The target was glutathione peroxidase from Phyllobacteriaceae.

Target sequence: MTLPDRMSIDERSPFYNAEALERGVGILFNGKERQDVSEYCVSEGWIRVATPKSKDRYGQPLTIKLKGEVKPFVKEYAAHRVNITG

Starting minibinder sequence: GEEEEEEEEESEEEEEYLQELYLQEQRKIVRRLFDKVLKKYGPSPKFLALYRAFKNGPMNYLTLAYLIRRLRRILEELEKKEKKKKKKKKQ

Backbone model:
């Protein structure tokens, strides 16, 4: 399975993709894995990272956009293969 | 000036530390949700498999945030099923 070019954790975003998130997603940014990514775009070359220390005027964690080389990958997180309701 | 450079270096180290604490707090939330499902609905092979996947899974924001949402949805669905069972028994 190939990961989408752009993906966001935000349910309101048109780039939200539950199917990809279920597989487990890791993000390499400039060759280093980042743990704080909330959105990425490979073709445009950026990630958004959550800044838990700072909040916007609505009380939500601020995100900042960092430009660079983005390589998403599947971490083979087995949770997507578990059906608790079945 | 020079104070800004020193503050940025200390702030970066502090920020990395605070990010790690934030992720650890999200992991604690996930564990509490697992415990709540187990306590209310008991262990099942599928639930235990999900718990094992969590213990071995990546600790990053995308994964933890998704798992929190998934567990909350599971709790909501199970609670709705219990309400339906109680209504049928009262009829």
């Amino acid at each position: 399975m190939t990961l989408p070019d752009r993906m966001s954790i935000d349910e309101r975003s048109p780039f939200y993709n539950a199917e990809a998130l279920e597989r487990g997603v890791g993000i390499l940014f400039n060759g280093k894995e980042r743990q704080d990514v909330s959105e990425y775009c490979v073709s445009e070359g950026w990630i958004r990272v959550a800044t838990p220390k700072s909040k916007d005027r609505y009380g939500q964690p601020l995100t900042i956009k960092l430009k660079g080389e983005v390589k998403p990958f599947v971490k083979e997180y087995a949770a997507h293969r578990v059906n608790i309701t079945g | 000036g020079e104070e800004e450079e020193e503050e940025e270096e200390e702030s970066e180290e502090e920020e990395e530390y605070l990010q790690e604490l934030y992720l650890q707090e999200q992991r604690k939330i996930v564990r509490r949700l697992f415990d709540k499902v187990l306590k209310k609905y008991g262990p099942s092979p599928k639930f235990l498999a999900l718990y094992r996947a969590f213990k071995n899974g990546p600790m990053n924001y995308l994964t933890l945030a998704y798992l929190i949402r998934r567990l909350r949805r599971i709790l909501e669905e199970l609670e709705k099923k219990e309400k339906k069972k109680k209504k049928k028994k009262k009829q």

All structures and binding outcomes described here were predicted by computation, and none was measured.

Round 1 combined E15T and L62E. Binder Glu15 had no steady partner, whereas Leu62, in helix 3, lay against target Ile9, Leu21, Val25, Ile27 and Ser38. Relative to the starting design, the initial baseline, the changes weakened the predicted association. No reliable complex emerged, probably because burying a carboxylate in this largely hydrophobic patch was costly.

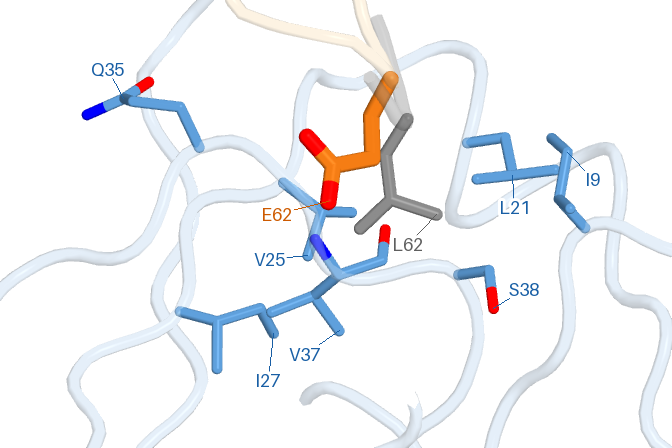
L62E overlaid on the earlier pose near target Ile9, Leu21 and Val25, with the old side chain gray, the new orange and target residues blue. Dashes in these pictures mark polar contacts in a single prediction; a bond that most other predictions lack is treated as absent in the text.

Round 2 introduced Q19R, A65E and Y66R. Binder Gln19 had hydrogen-bonded to target Asp36, Ala65 had touched target Ile9, and Tyr66 had met target Leu21 and hydrogen-bonded to Glu22. In the model, the binder became less sticky and could not be placed with confidence. Charges beside hydrophobic residues may have contributed.

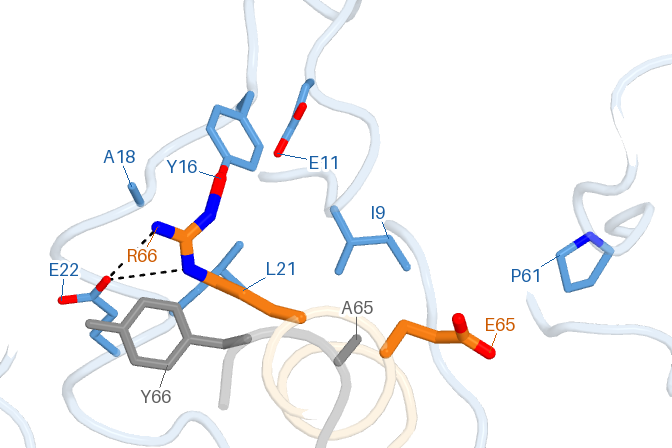
Y66R and A65E near target Ile9, Leu21 and Glu22.

Round 3 tested Y22E, G57M, Y61Q and L62V. Binder Tyr22 had touched target Pro52, Gly57 had grazed target Tyr77, Tyr61 had engaged target Gln35, Asp36 and Ser38, and Leu62 had occupied the hydrophobic patch. The set was predicted to be detrimental to binding. No dependable pose remained, perhaps because nonpolar bulk was lost at several sites.

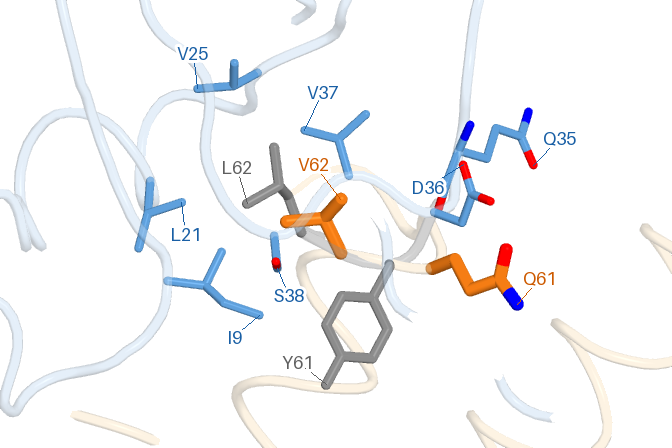
L62V and Y61Q near target Ile9, Val25 and Asp36.

Round 4 made F54M in binder helix 2, where Phe54 lacked a stable target contact. The variant was expected to match the baseline as a binder. Methionine found no partner either, suggesting that the position lay outside the interface.

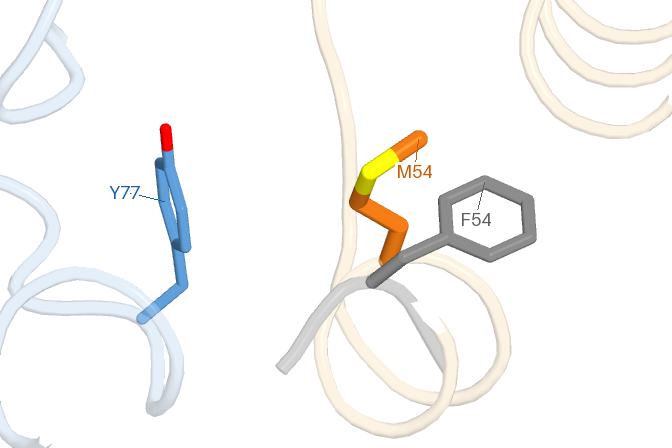
F54M near target Tyr77.

Round 5 paired K46F with R70W. Binder Lys46 had rested on target Ile84, while Arg70 had no regular partner. Predicted affinity decreased against the baseline. The resulting pose was too uncertain to show which aromatic replacement mattered, or why.

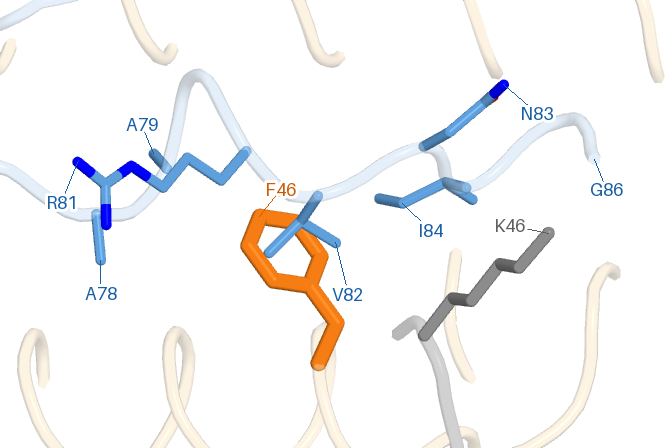
K46F overlaid on the earlier pose near target Val82 and Ile84.

Round 6 applied Q19Y and Y66K, replacing the binder's hydrogen-bond partners for target Asp36 and Glu22. The changes weakened the computed association and left no convincing complex. As in round 2, a flexible cation may have substituted poorly for a ring beside target Leu21, although binder position 19 changed both times too.

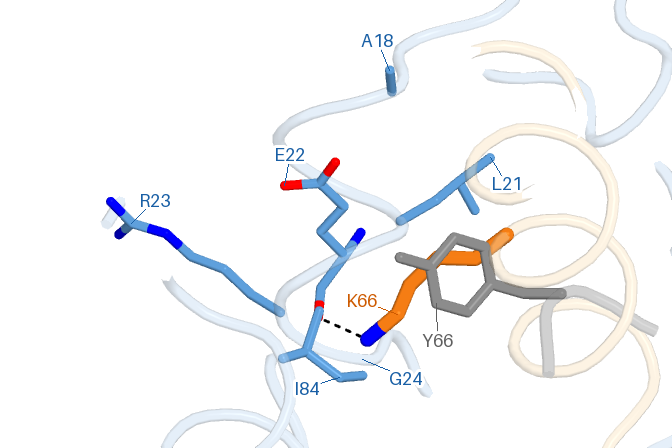
Y66K near target Ala18, Leu21 and Glu22.

Round 7 comprised F47Y, L50M, L62F and R70D. Binder Leu50 had touched target Val82 and Ile84, and Leu62 the hydrophobic patch; Phe47 and Arg70 had no steady contacts. The modelled binder was no more or less sticky. Its Phe62 reached target Met7, Val37, Glu39 and Tyr40 but left Ile27, while binder Met50 disengaged, so gains and losses may have cancelled.

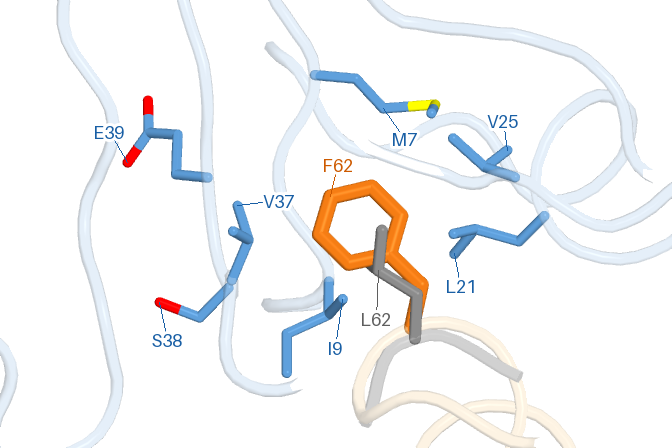
L62F among target Met7, Ile9, Leu21 and Val37.

Round 8 brought L50I, F54L and R69K. Binder Leu50 had met target Val82 and Ile84, Phe54 had no partner, and Arg69 had touched target Tyr16 and formed a salt bridge with Glu11. The set was predicted to be neutral for binding. Binder Ile50 made no lasting contact, and Lys69 instead hydrogen-bonded to the backbone of target Ile9, suggesting that the salt bridge was replaceable.

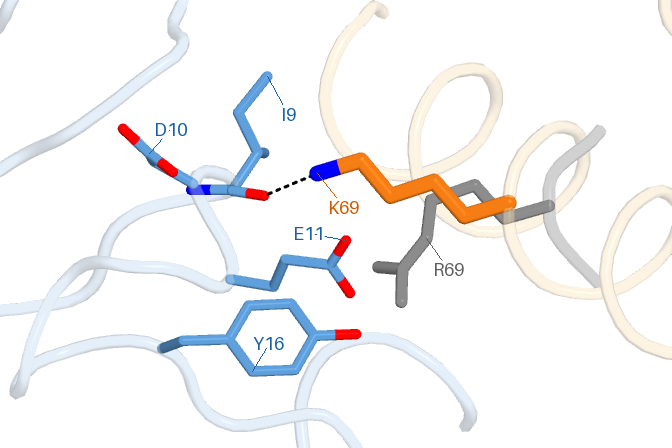
R69K near target Ile9, Glu11 and Tyr16.

Round 9 tested L62H alone, at the binder leucine seated in the target's hydrophobic patch. The baseline was predicted to remain the better binder. The variant had no trustworthy pose, probably because polar imidazole suited these aliphatic neighbours poorly.

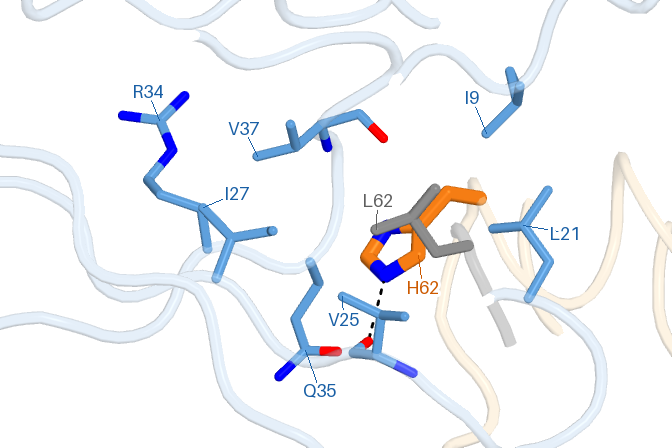
L62H near target Leu21, Val25 and Ile27.

Round 10 made A65L, enlarging a binder residue that touched target Ile9. Computed affinity was maintained. Leucine met the same partner, so its extra bulk apparently added little.

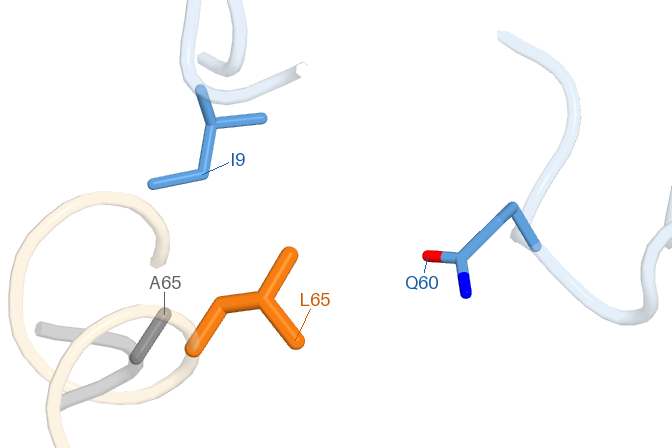
A65L near target Ile9 and Gln60.

Round 11 joined E14R and Y66H. Binder Glu14 had no steady contact, while Tyr66 had engaged target Leu21 and Glu22. The changes did not appreciably alter the predicted association. Binder His66 kept that packing without the hydrogen bond, suggesting that a ring mattered more than the hydroxyl, although a new salt bridge from binder Glu16 to target Lys32 may have compensated.

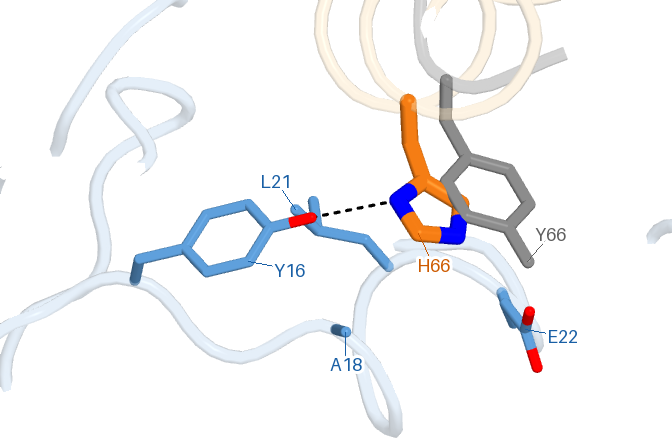
Y66H near target Leu21 and Glu22.

Round 12 applied L62M and N69's precursor change, R69N, to the still unaltered starting design. Binder Leu62 had occupied the hydrophobic patch, and Arg69 had paired with target Glu11. The modelled binder became stickier, and this variant became the baseline. Its Met62 kept most of the packing and gained a backbone hydrogen bond with target Val37, while binder Asn69 still touched target Glu11. Flexible methionine may have let the backbones settle closer, but neither change was tested alone.

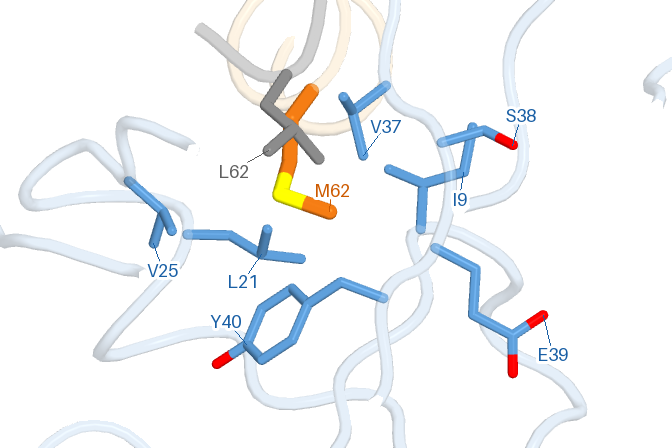
L62M among target Ile9, Leu21, Val25 and Val37.

Round 13 introduced Q19I, K46R, Y66F and R70I. Binder Gln19 had hydrogen-bonded to target Asp36, and Tyr66 had covered target Tyr16, Ala18, Leu21 and Glu22. Binder Lys46 and Arg70 had only brushed target Val82 and Glu11, respectively. The set was predicted to benefit binding and was carried forward. Binder Ile19 lay against target Asp36 and Pro52, Phe66 kept the tyrosine's partners, and Arg46 and Ile70 had no steady contacts. Nonpolar packing plausibly helped, though no single change could be credited.

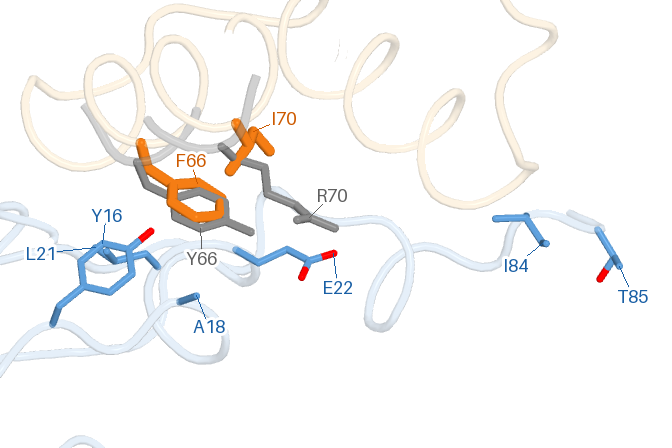
Y66F and R70I with target Tyr16, Ala18, Leu21 and Glu22.

Round 14 combined Y22L, P58E and T63G. Binder Tyr22 had contacted target Pro52 and Pro61, while binder Thr63 and, faintly, Pro58 had touched target Tyr77. The variant was predicted to outperform the baseline and replaced it. Binder Leu22 added target Asp36 and Ala50, Glu58 leaned on target Tyr77 as Gly63 largely withdrew, and binder Glu15 gained a salt bridge with target Arg34. The smaller leucine may have seated helix 1 more snugly.

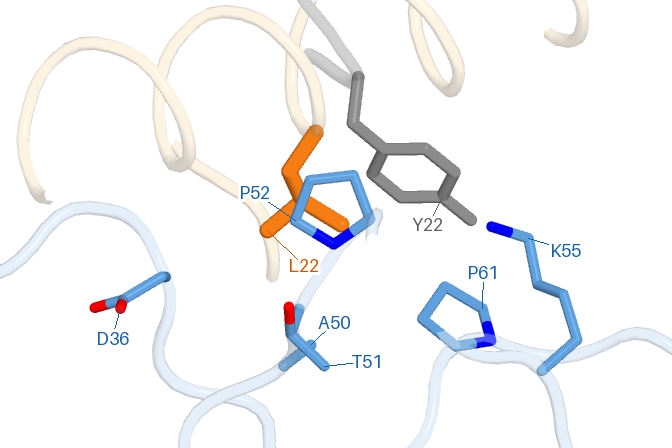
Y22L near target Asp36, Ala50, Pro52 and Pro61.

Round 15 tested E15D and Y61W. Binder Glu15 had paired with target Arg34, and Tyr61 had spanned target Ile9, Asp36, Ser38, Ala50 and Pro61. Predicted affinity decreased. Binder Asp15 lost the salt bridge, while Trp61 kept its backbone bond to target Gln35 but traded target Ile9 for Val37. Aspartate may have been too short, or tryptophan too bulky.

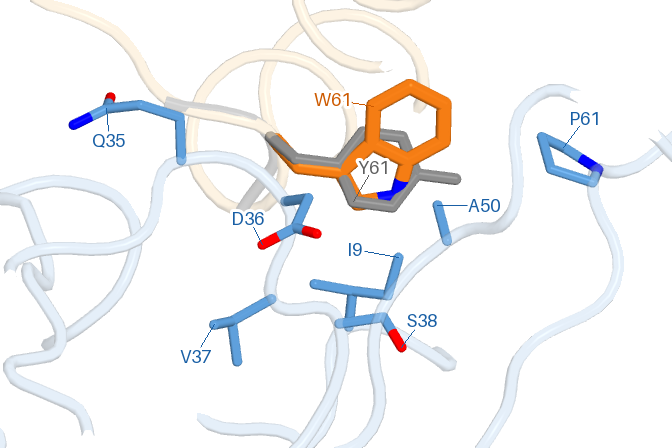
Y61W near target Ile9, Gln35, Asp36 and Val37.

Round 16 paired L22Q with R73Y. Binder Leu22 had nestled among target Asp36, Ala50, Pro52 and Pro61, and binder Arg73 had formed a salt bridge with target Glu11. The changes weakened the modelled association. Binder Gln22 retained only target Ala50 and Pro52, and Tyr73 had no stable partner. Reduced packing and lost charge pairs, including binder Glu25 with target Lys55, were plausible causes.

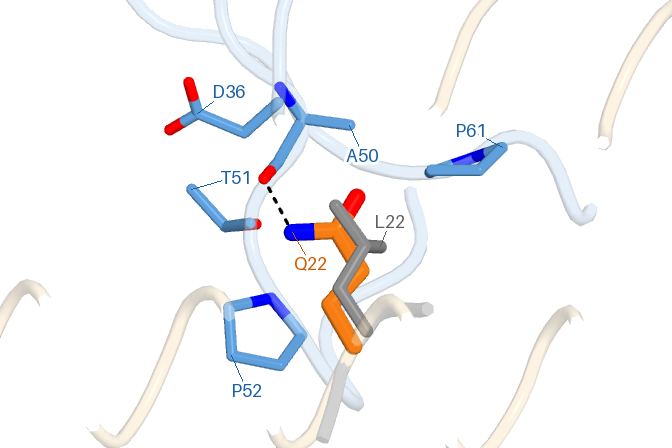
L22Q near target Ala50, Pro52 and Pro61.

Round 17 comprised L18I, F66V and N69F. Binder Leu18 had touched target Pro52 and Lys53, Phe66 had covered target Ala18, Leu21 and Glu22, and Asn69 had hydrogen-bonded to the backbone of target Ile9. In the model, the binder became less sticky. Its Ile18 lost target Lys53, its Val66 exchanged target Ala18 for His80, and its Phe69 could not supply the hydrogen bond. These losses apparently outweighed new helix 2 contacts with target Ala78 and Ala79.

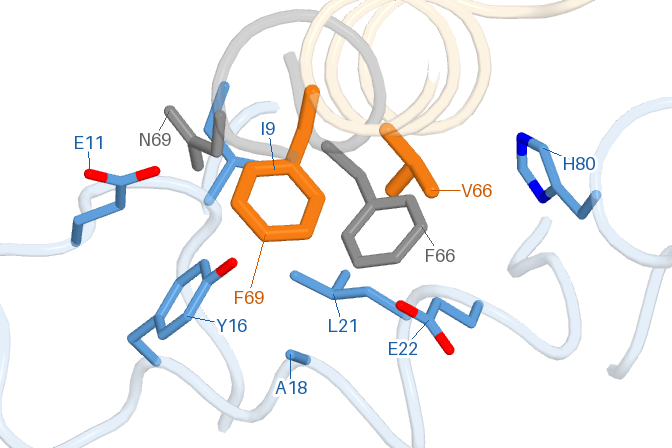
F66V and N69F near target Ile9, Glu11, Ala18 and Leu21.

Round 18 made I70E, where binder Ile70 had no consistent target contact. The change was predicted to be beneficial for binding and was retained. Glutamate had no partner either, and binder Met62 lost target Ser38, so the contacts did not explain the gain.

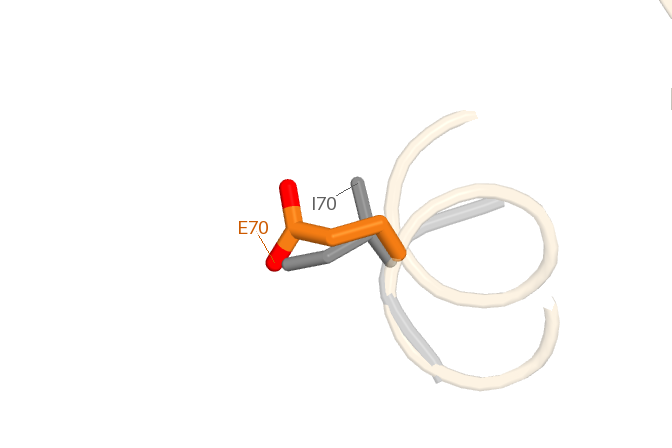
I70E, with no target residue close enough to draw.

Round 19 combined E13A and A49V, at binder positions without steady target contacts. The baseline was expected to remain the better binder. Binder Val49 reached target Ala79 and His80, and Glu58 engaged target Tyr77 and Ala78, but binder Asn60 lost its hydrogen bonds to target Tyr77. Those bonds may have been worth more than the added contacts.

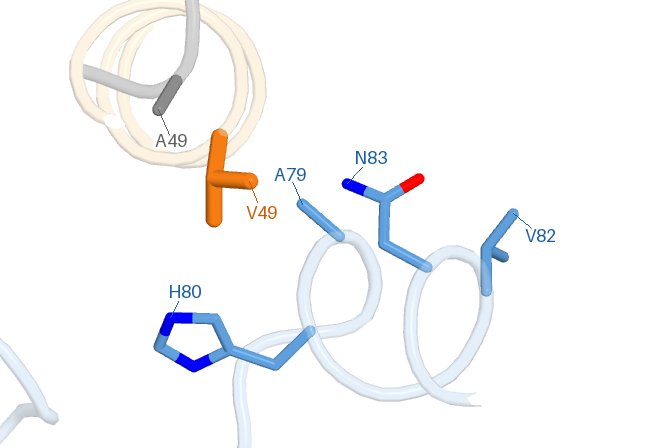
A49V near target Ala79 and His80.

The best design came from round 18 and carried Q19I, Y22L, K46R, P58E, L62M, T63G, Y66F, R69N and R70E. It was predicted to bind far better than the starting design, with a confidently modelled interface.

Final sequence: GEEEEEEEEESEEEEEYLIELLLQEQRKIVRRLFDKVLKKYGPSPRFLALYRAFKNGEMNYMGLAFLINELRRILEELEKKEKKKKKKKKQ

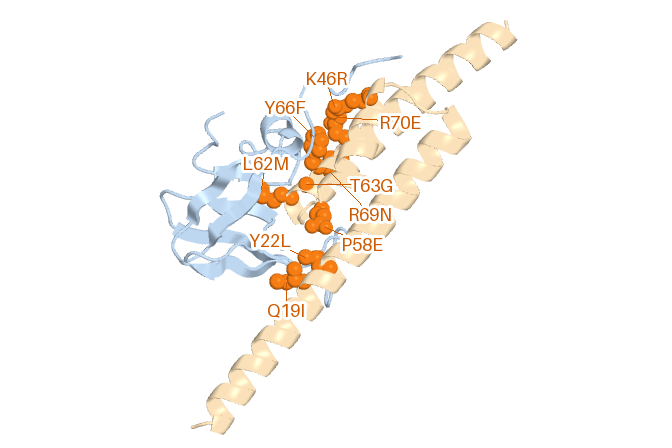
The final complex, with the target pale blue, the binder pale orange and side chains that differ from the start as orange spheres.

Overall, the predictions favored an interface centred on binder helix 3. Position 62 called for a sizeable nonpolar side chain, methionine in the best design, against target Ile9, Leu21, Val25 and Ile27. It was flanked by tyrosine at 61, whose backbone bonded to target Gln35, and a ring at 66 over target Leu21 and Glu22. A hydrogen-bond donor suited position 69, and glutamate was preferred to isoleucine at 70. In the preceding loop, binder Asn60 bonded to target Val25 and Tyr77. In helix 1, the predictions favored aliphatic residues at 18, 19 and 22 around target Asp36 and Pro52, with binder Glu15 and Glu25 pairing with target Arg34 and Lys55.

The predictions most clearly disfavored polar residues at binder position 62. Evidence from combined changes also argued against cations or valine at 66, polar replacements at 22, shortening binder Glu15, and adding helix 2 contacts at the expense of established hydrogen bonds.